Interviewer: A tyrosine sits at the heart of this site, on a helix lined with lysines and followed by an arginine and a histidine. What is the target, and what is set against it?

Designer: The target is a DUF5659 domain-containing protein, and the binder is a nanobody, a single antibody domain that reaches out with three loops, CDR1 to CDR3. Every statement here about binding, and every structure behind it, is computed rather than measured.

Target sequence: MKKQLTKEDFFYCYDKKLAYYLRHLKGIEYITKAKSIHNGFIFYLFLKTDELQKSIEEYKRINS

Starting nanobody sequence: EVQLQASGGGLVQAGGSLRLSCAASGSGFEDLVMAWYRQSPGKERELVAKSLGGLTKYADSVKGRFTISNDAAKNTVDLQMNSLKPEDTAVYYCNADKSLLTDDDDDDNQVWGQGTQVTVSS

Co-folded model of the target and the binder:
């Protein structure tokens, strides 16, 4: 039985380099790739997991 | 646009070391995703190491033995290969992914260098 998800369970990634790192170096898949109606920018939607959070922190530490 | 020049291959005894170098032309080196691939006879080309601004990924078979590194001053990416084994014998190819430079969604922005032969004798 799946738990109900809320907006806080998702990470909207507008950083193409971070999205590339997550997908291709860490093997973390996005849910969808979309364009914002408001500003036209592309983002990658990820589910927030412990693995995602650790990967983002690693990225920030190296690319600060 | 982006062009790649690979060098540093050769013949080496098992247990030895070799350093491959790949020079990239053009601007935006820091945003290129640089990689080394290799291909042995009768096998498909496989990833050896990938580098994105200091973030790295290695094939399991080379972890702890090979190191990928960037030199932004020279626009080069090197592969230091230590503790070489006969199984490492292959043609090594430098690769760059330009997709971050173009800021487009197309992941088909691959550029390949010429292969360089590495031969590890027993």
């Amino acid at each position: 039985m799946k738990k109900q998800l809320t907006k806080e369970d998702f990470f909207y990634c507008y950083d193409k380099k971070l999205a590339y790192y997550l997908r291709h170096l860490k093997g973390i898949e996005y849910i969808t790739k979309a364009k914002s109606i408001h500003n036209g920018f592309i983002f990658y939607l990820f589910l927030k997991t412990d693995e995602l959070q650790k990967s983002i922190e690693e990225y920030k530490r190296i690319n600060s | 646009e982006v062009q790649l020049q690979a060098s540093g291959g050769g013949l080496v005894q098992a247990g030895g070391s070799l350093r491959l170098s790949c020079a990239a032309s053009g601007s935006g080196f820091e945003d290129l995703v640089m990689a080394w691939y290799r291909q042995s006879p009768g096998k498909e080309r496989e990833l050896v190491a990938k580098s994105l601004g200091g973030l790295t990924k290695y094939a399991d078979s080379v972890k702890g033995r090979f190191t990928i590194s960037n030199d932004a001053a020279k626009n080069t990416v090197d592969l230091q290969m230590n503790s070489l084994k006969p199984e490492d014998t292959a043609v090594y190819y430098c690769n760059a992914d330009k997709s971050l430079l173009t800021d487009d969604d197309d992941d088909d922005n691959q550029v390949w260098g010429q292969g360089t032969q590495v031969t590890v004798s027993s």

Interviewer: Where do the two meet at the start?

Designer: Numbering simply runs along each chain. The tyrosine is the target's Tyr20. In the starting model, the binder's Val33 in CDR1 packs against it and Asp97 in CDR3 hydrogen-bonds to it. CDR3 also places Leu100 on target Lys16 and Lys17, and Asp105 in a salt bridge with target Lys33. CDR2 covers target Leu25 with Lys50 and Lys57, and target Tyr21, Tyr59 and Ile62 with Leu55.

Interviewer: Take a double mutant, p.Val33Thr with p.Leu100Asn. Relative to the starting design, would it be expected to raise or lower binding?

Designer: Lower it, most likely. Val33 gives up its packing on target Tyr20, and Leu100 its packing on Lys16 and Lys17, with no reliable new arrangement to replace them. Both mutations swap a greasy side chain for a polar one, which probably costs packing, but the pair can't be separated. The starting design remains the best design so far.

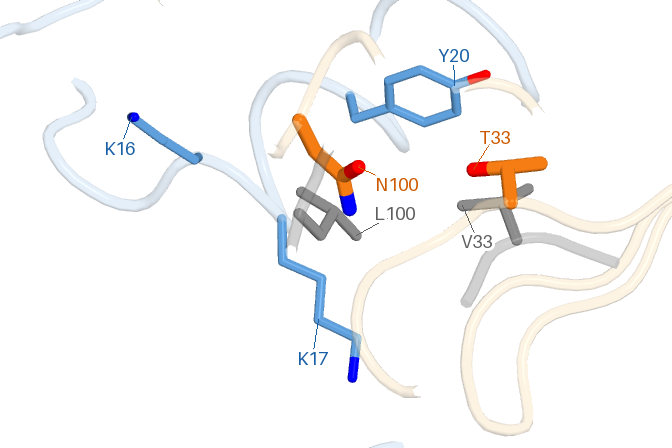
Close-up of p.Val33Thr and p.Leu100Asn, with old side chains in gray, new ones in orange, and target Lys16, Lys17 and Tyr20 in blue. In every panel, a dashed line is a polar contact in that particular model; only those that persist from model to model count as bonds in the text.

Interviewer: Now p.Leu100Met alone, in the same CDR3 position. Does this mutant weaken or strengthen the predicted association?

Designer: It strengthens it, according to the model. Met100 keeps the packing on target Lys16 and Lys17, adds Tyr20, and its backbone hydrogen-bonds to Lys16. Around it, Val33 moves from Tyr20 to His24, Leu52 moves from Lys17 to Tyr20, and the hydrogen bond to the backbone of His24 passes from Lys57 to Lys50. Methionine's long, flexible, nonpolar side chain plausibly suits this surface. This mutant becomes the best design so far.

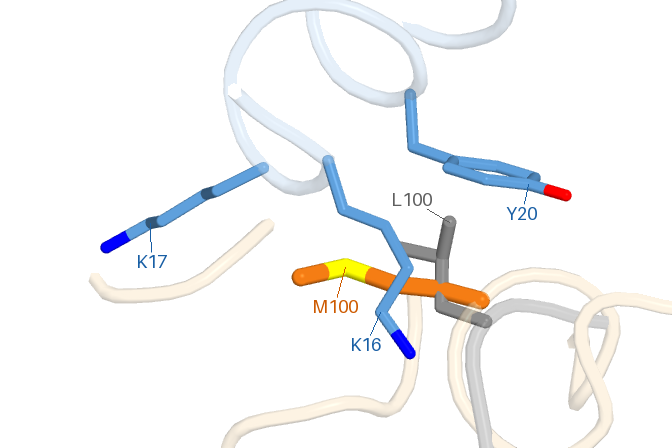
Close-up of p.Leu100Met near target Lys16, Lys17 and Tyr20, with the old binder laid onto the new pose.

Interviewer: Which direction does predicted binding move with p.Val33Gln and p.Met100Thr together?

Designer: Downward, by a large margin. Before, Val33 packs on target His24, and Met100 covers Lys16, Lys17 and Tyr20. Afterwards the model can't place the binder with confidence. Polar groups again replace nonpolar ones, a likely cost, though neither mutation can be blamed on its own. The methionine mutant stays in front.

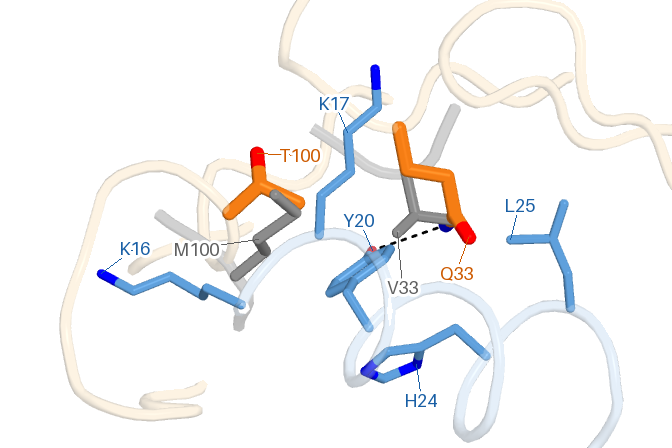
Close-up of p.Val33Gln and p.Met100Thr, with target Lys16, Lys17, Tyr20, His24 and Leu25.

Interviewer: Next door in CDR3 is Ser99. Would p.Ser99Lys be expected to raise or lower binding to the target?

Designer: Lower it, most likely, and severely. Ser99 makes a backbone hydrogen bond to target Tyr20 and another hydrogen bond to His24. With lysine there, no trustworthy pose remains. A long, positively charged side chain close to target Arg23 probably meets repulsion as well as crowding. The mutation is not kept.

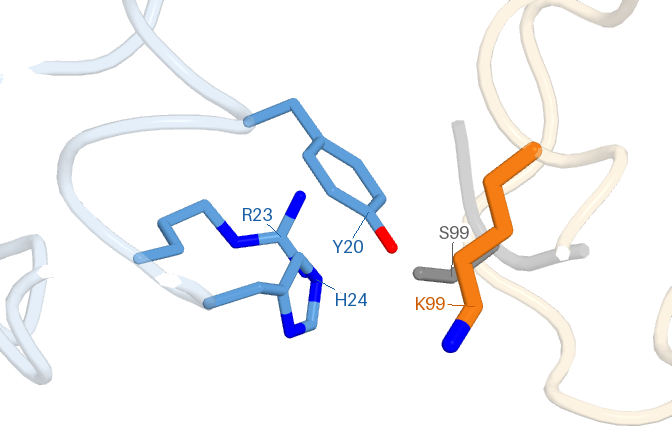
Close-up of p.Ser99Lys, with target Tyr20, Arg23 and His24.

Interviewer: Over to CDR2, where Lys57 packs on target Leu25. Does p.Lys57Trp weaken or strengthen the modelled association?

Designer: It weakens it, the prediction says. Trp57 only grazes Leu25, where the lysine packed against it. Tryptophan offers more greasy surface, but its bulky, rigid ring system probably doesn't settle well here. Lys57 stays.

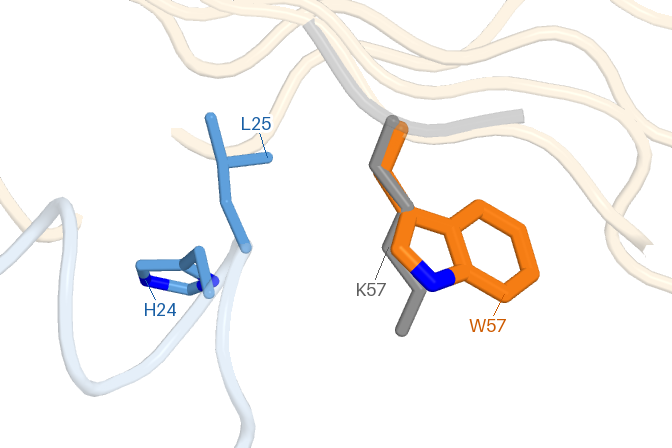
Close-up of p.Lys57Trp, with target His24 and Leu25.

Interviewer: Gly53, also in CDR2, lies lightly against target Lys17. Which way does predicted binding go with p.Gly53Trp?

Designer: Sharply downward. The glycine's own contact is slight, so there is little to lose directly, yet the tryptophan mutant has no dependable pose. The likeliest problem is size: the largest side chain goes where there was none. Gly53 is retained.

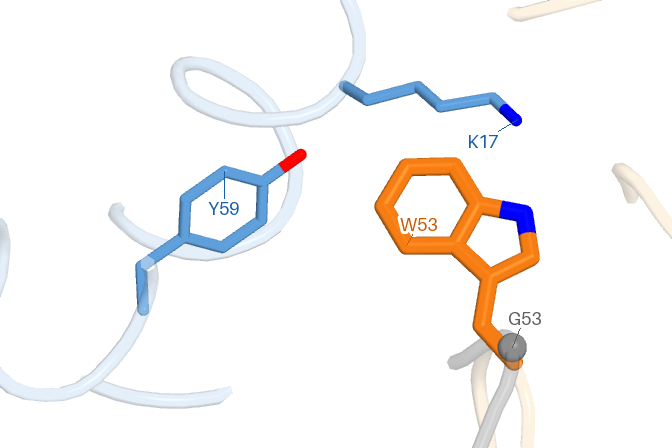
Close-up of p.Gly53Trp, with target Lys17 and Tyr59.

Interviewer: Back to CDR1, with Val33 changed alone. Would p.Val33His be expected to raise or lower binding?

Designer: Lower it, most likely, and by a lot. Valine's packing on target His24 goes, and the model finds no convincing replacement. Histidine is larger and more polar than valine, and either property could hurt in this spot. Val33 remains.

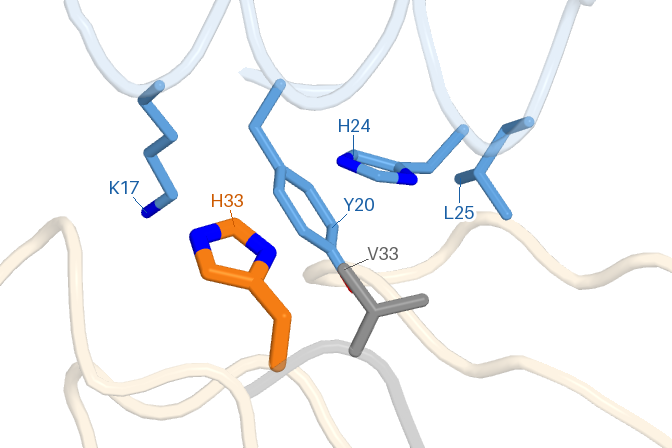
Close-up of p.Val33His, with target Lys17, Tyr20, His24 and Leu25.

Interviewer: Lys50, in CDR2, hydrogen-bonds through its side chain to the backbone of target His24. Does p.Lys50Thr strengthen or weaken the association?

Designer: It does neither, as far as the model can tell. Thr50 loses that hydrogen bond but packs on target Leu25, while Met100 loses its packing on Lys17. Gains and losses perhaps roughly cancel. With no predicted advantage, the mutation isn't carried forward.

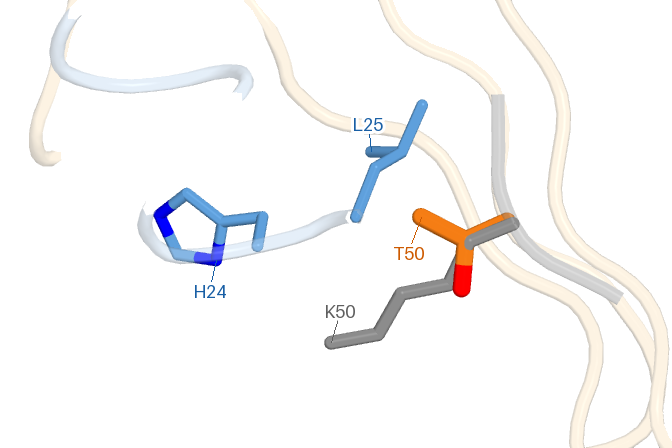
Close-up of p.Lys50Thr, with target His24 and Leu25.

Interviewer: Another double mutant: p.Val33Trp in CDR1 with p.Asp97Glu in CDR3. Which direction does predicted binding move?

Designer: Downward, and far. Val33 and Asp97 both pack on target His24 beforehand, and neither replacement gets a confident position. Both new side chains are longer or bulkier, so crowding around the histidine is a reasonable guess. The result doesn't show how much each contributes. The best design so far is unchanged.

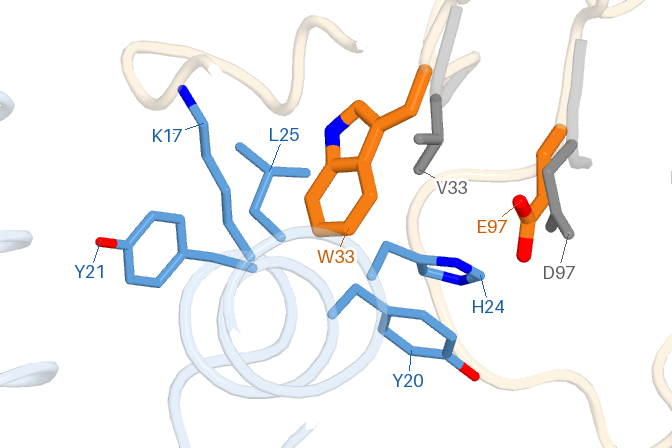
Close-up of p.Val33Trp and p.Asp97Glu laid onto the earlier design's pose, with target Lys17, Tyr20, Tyr21, His24 and Leu25.

Interviewer: At Gly53 again, consider a smaller, charged residue. Is p.Gly53Asp expected to raise or lower binding?

Designer: Neither; it would likely leave binding about where it was. Asp53 does gain packing and a salt bridge with target Lys17, as opposite charges should allow. But Met100 stops packing on that same lysine, which may offset the benefit. Glycine stays in the best design so far.

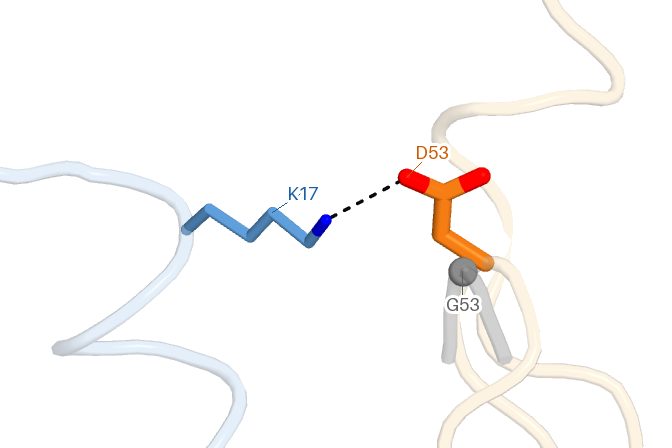
Close-up of p.Gly53Asp, with target Lys17.

Interviewer: What about keeping position 33 greasy? Does the p.Val33Leu mutant weaken or strengthen the predicted association?

Designer: It weakens it, and heavily. The packing on target His24 is lost with the confident pose. Leucine is as nonpolar as valine, so polarity can't be the reason here. It is only slightly larger, which suggests that the space is tight and shape matters. Valine holds its place.

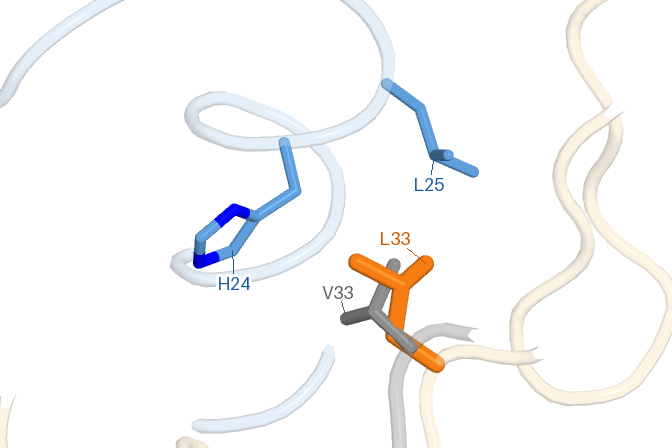
Close-up of p.Val33Leu, with target His24 and Leu25.

Interviewer: Asp103 in CDR3 has a salt bridge to target Lys33, hydrogen bonds to Tyr20 and Tyr44, and packing on Lys16 and Lys33. Where does predicted binding head with p.Asp103Tyr?

Designer: Steeply downward. The aspartate also has a backbone hydrogen bond to Lys33, and none of this network survives in a reliable pose. Tyrosine has no negative charge to pair with the lysine, and it is much bulkier. Losing that charge is probably a major part of the cost. Asp103 stays.

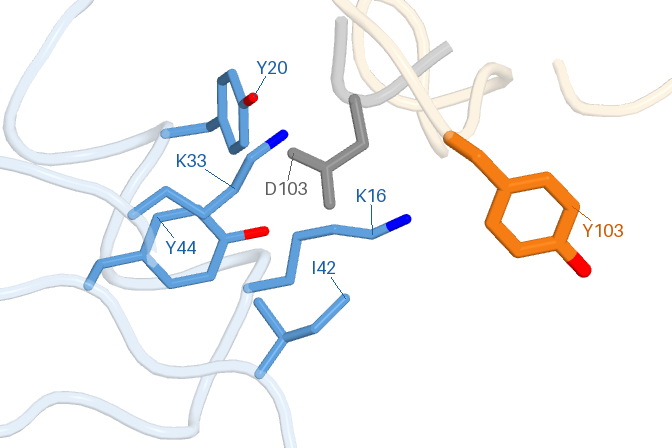
Close-up of p.Asp103Tyr laid onto the earlier design's pose, with target Lys16, Tyr20, Lys33, Ile42 and Tyr44.

Interviewer: Thr56 in CDR2 has just a light touch on target Leu25. Would p.Thr56Gly be expected to raise or lower binding?

Designer: Lower it, most likely. Gly56 has the same light touch, so the direct contact doesn't explain the drop. Elsewhere, Lys50 trades its hydrogen bond to the backbone of His24 for packing on that residue, and Asp103 no longer packs on Lys16. Those shifts may account for the loss. Threonine is kept.

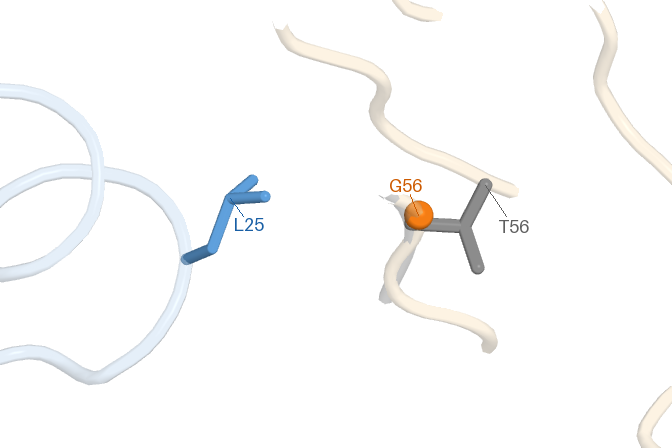
Close-up of p.Thr56Gly, with target Leu25.

Interviewer: Position 33 once more, with an aromatic residue. Does p.Val33Tyr strengthen or weaken the modelled association?

Designer: It weakens it, by a wide margin. The valine's packing on target His24 disappears and no credible pose takes over. An aromatic ring might have been hoped to stack on the histidine, but tyrosine is probably too large for the space. Val33 remains in the best design so far.

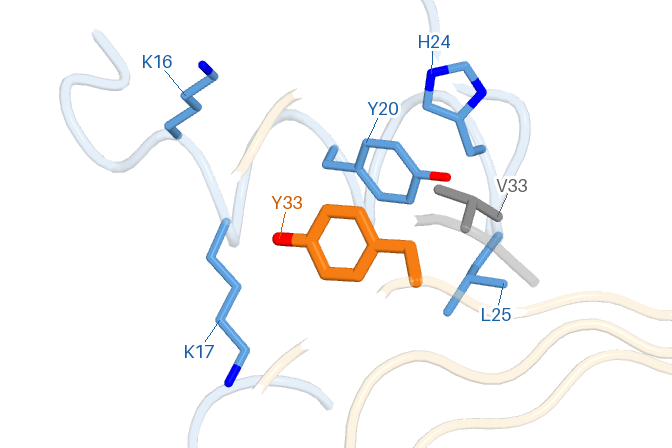
Close-up of p.Val33Tyr, with target Lys16, Lys17, Tyr20, His24 and Leu25.

Interviewer: Gly54, at the tip of CDR2, has no lasting contact with the target. Which direction does predicted binding move with p.Gly54Arg?

Designer: Upward. Arg54 reaches target Ile62, though only lightly, and Leu52 shifts its packing from Tyr20 to Lys17. A long side chain can plausibly extend the interface here, but these small changes don't fully explain the gain. This mutant becomes the best design so far.

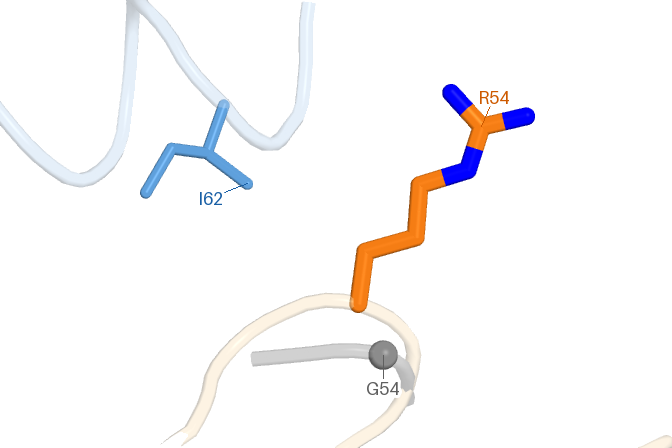
Close-up of p.Gly54Arg, with target Ile62.

Interviewer: Now p.Thr56Val in CDR2 with p.Asp105Ser in CDR3, where Asp105 has a salt bridge to target Arg23 and a hydrogen bond to Tyr30. Would the pair be expected to raise or lower binding?

Designer: Raise it, most likely, even though Ser105 has no steady contact of its own. Val56 still only brushes Leu25. Meanwhile Asp104 gains packing and a hydrogen bond with target Tyr20, and Leu55 adds packing on Asn63. Perhaps the neighbouring aspartate makes up for the lost charge, but the two mutations can't be credited separately. The double mutant becomes the best design so far.

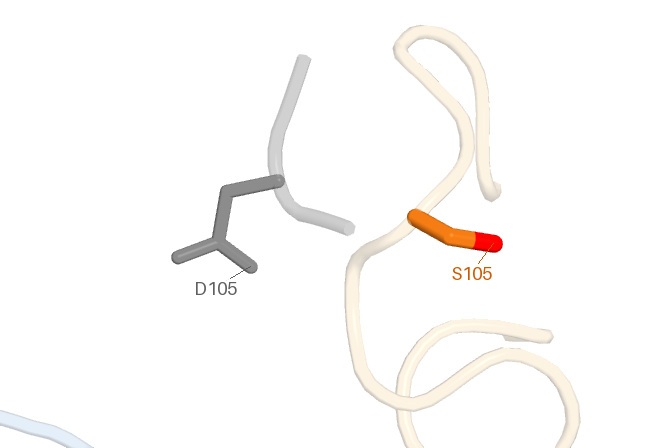
Close-up of p.Asp105Ser, with the old binder laid onto the new pose and no target residue close enough to be drawn.

Interviewer: Which design is the overall best, then?

Designer: That last double mutant. It carries p.Leu100Met, p.Gly54Arg, p.Thr56Val and p.Asp105Ser, and is predicted to bind far better than the starting design, with a confidently modelled interface.

Final nanobody sequence: EVQLQASGGGLVQAGGSLRLSCAASGSGFEDLVMAWYRQSPGKERELVAKSLGRLVKYADSVKGRFTISNDAAKNTVDLQMNSLKPEDTAVYYCNADKSMLTDDSDDDNQVWGQGTQVTVSS

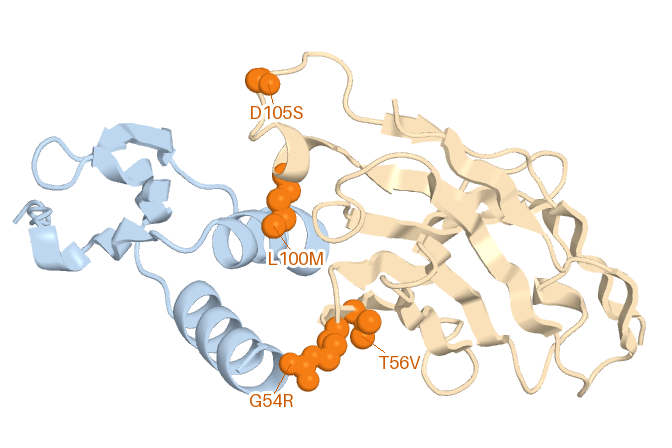
The whole final complex, with the target in pale blue, the binder in pale orange, and the side chains that differ from the start as orange spheres.

Interviewer: So what does this target want from a binder?

Designer: The predictions favor acidic side chains in CDR3 facing the target's basic patch. In the final model, Asp103 pairs with Lys33 and Asp104 with Arg23, and both hydrogen-bond to Tyr20. Beside them, position 100 favors a long nonpolar side chain: methionine is predicted to beat leucine, while asparagine and threonine appear only in losing pairs. Position 99 favors a small polar residue such as serine, not lysine.

Position 33 wants valine. Leucine, histidine and tyrosine are each predicted to do much worse alone; threonine, glutamine and tryptophan also fail, but alongside other mutations. Asp97 is best left alone too, though glutamate was never isolated there.

In CDR2, Leu52 and Leu55 supply greasy packing on the helices, and neither was varied. Position 50 tolerates lysine or threonine, and position 57 favors lysine over tryptophan. Position 53 accepts glycine or aspartate but not tryptophan, while position 54 favors arginine, which in the final model hydrogen-bonds to the backbone of Ile62. Glycine at 56 is best avoided; valine there looks promising, but only together with Ser105. Above all, the predictions warn against bulk in the tight spots and against giving up the charge at Asp103.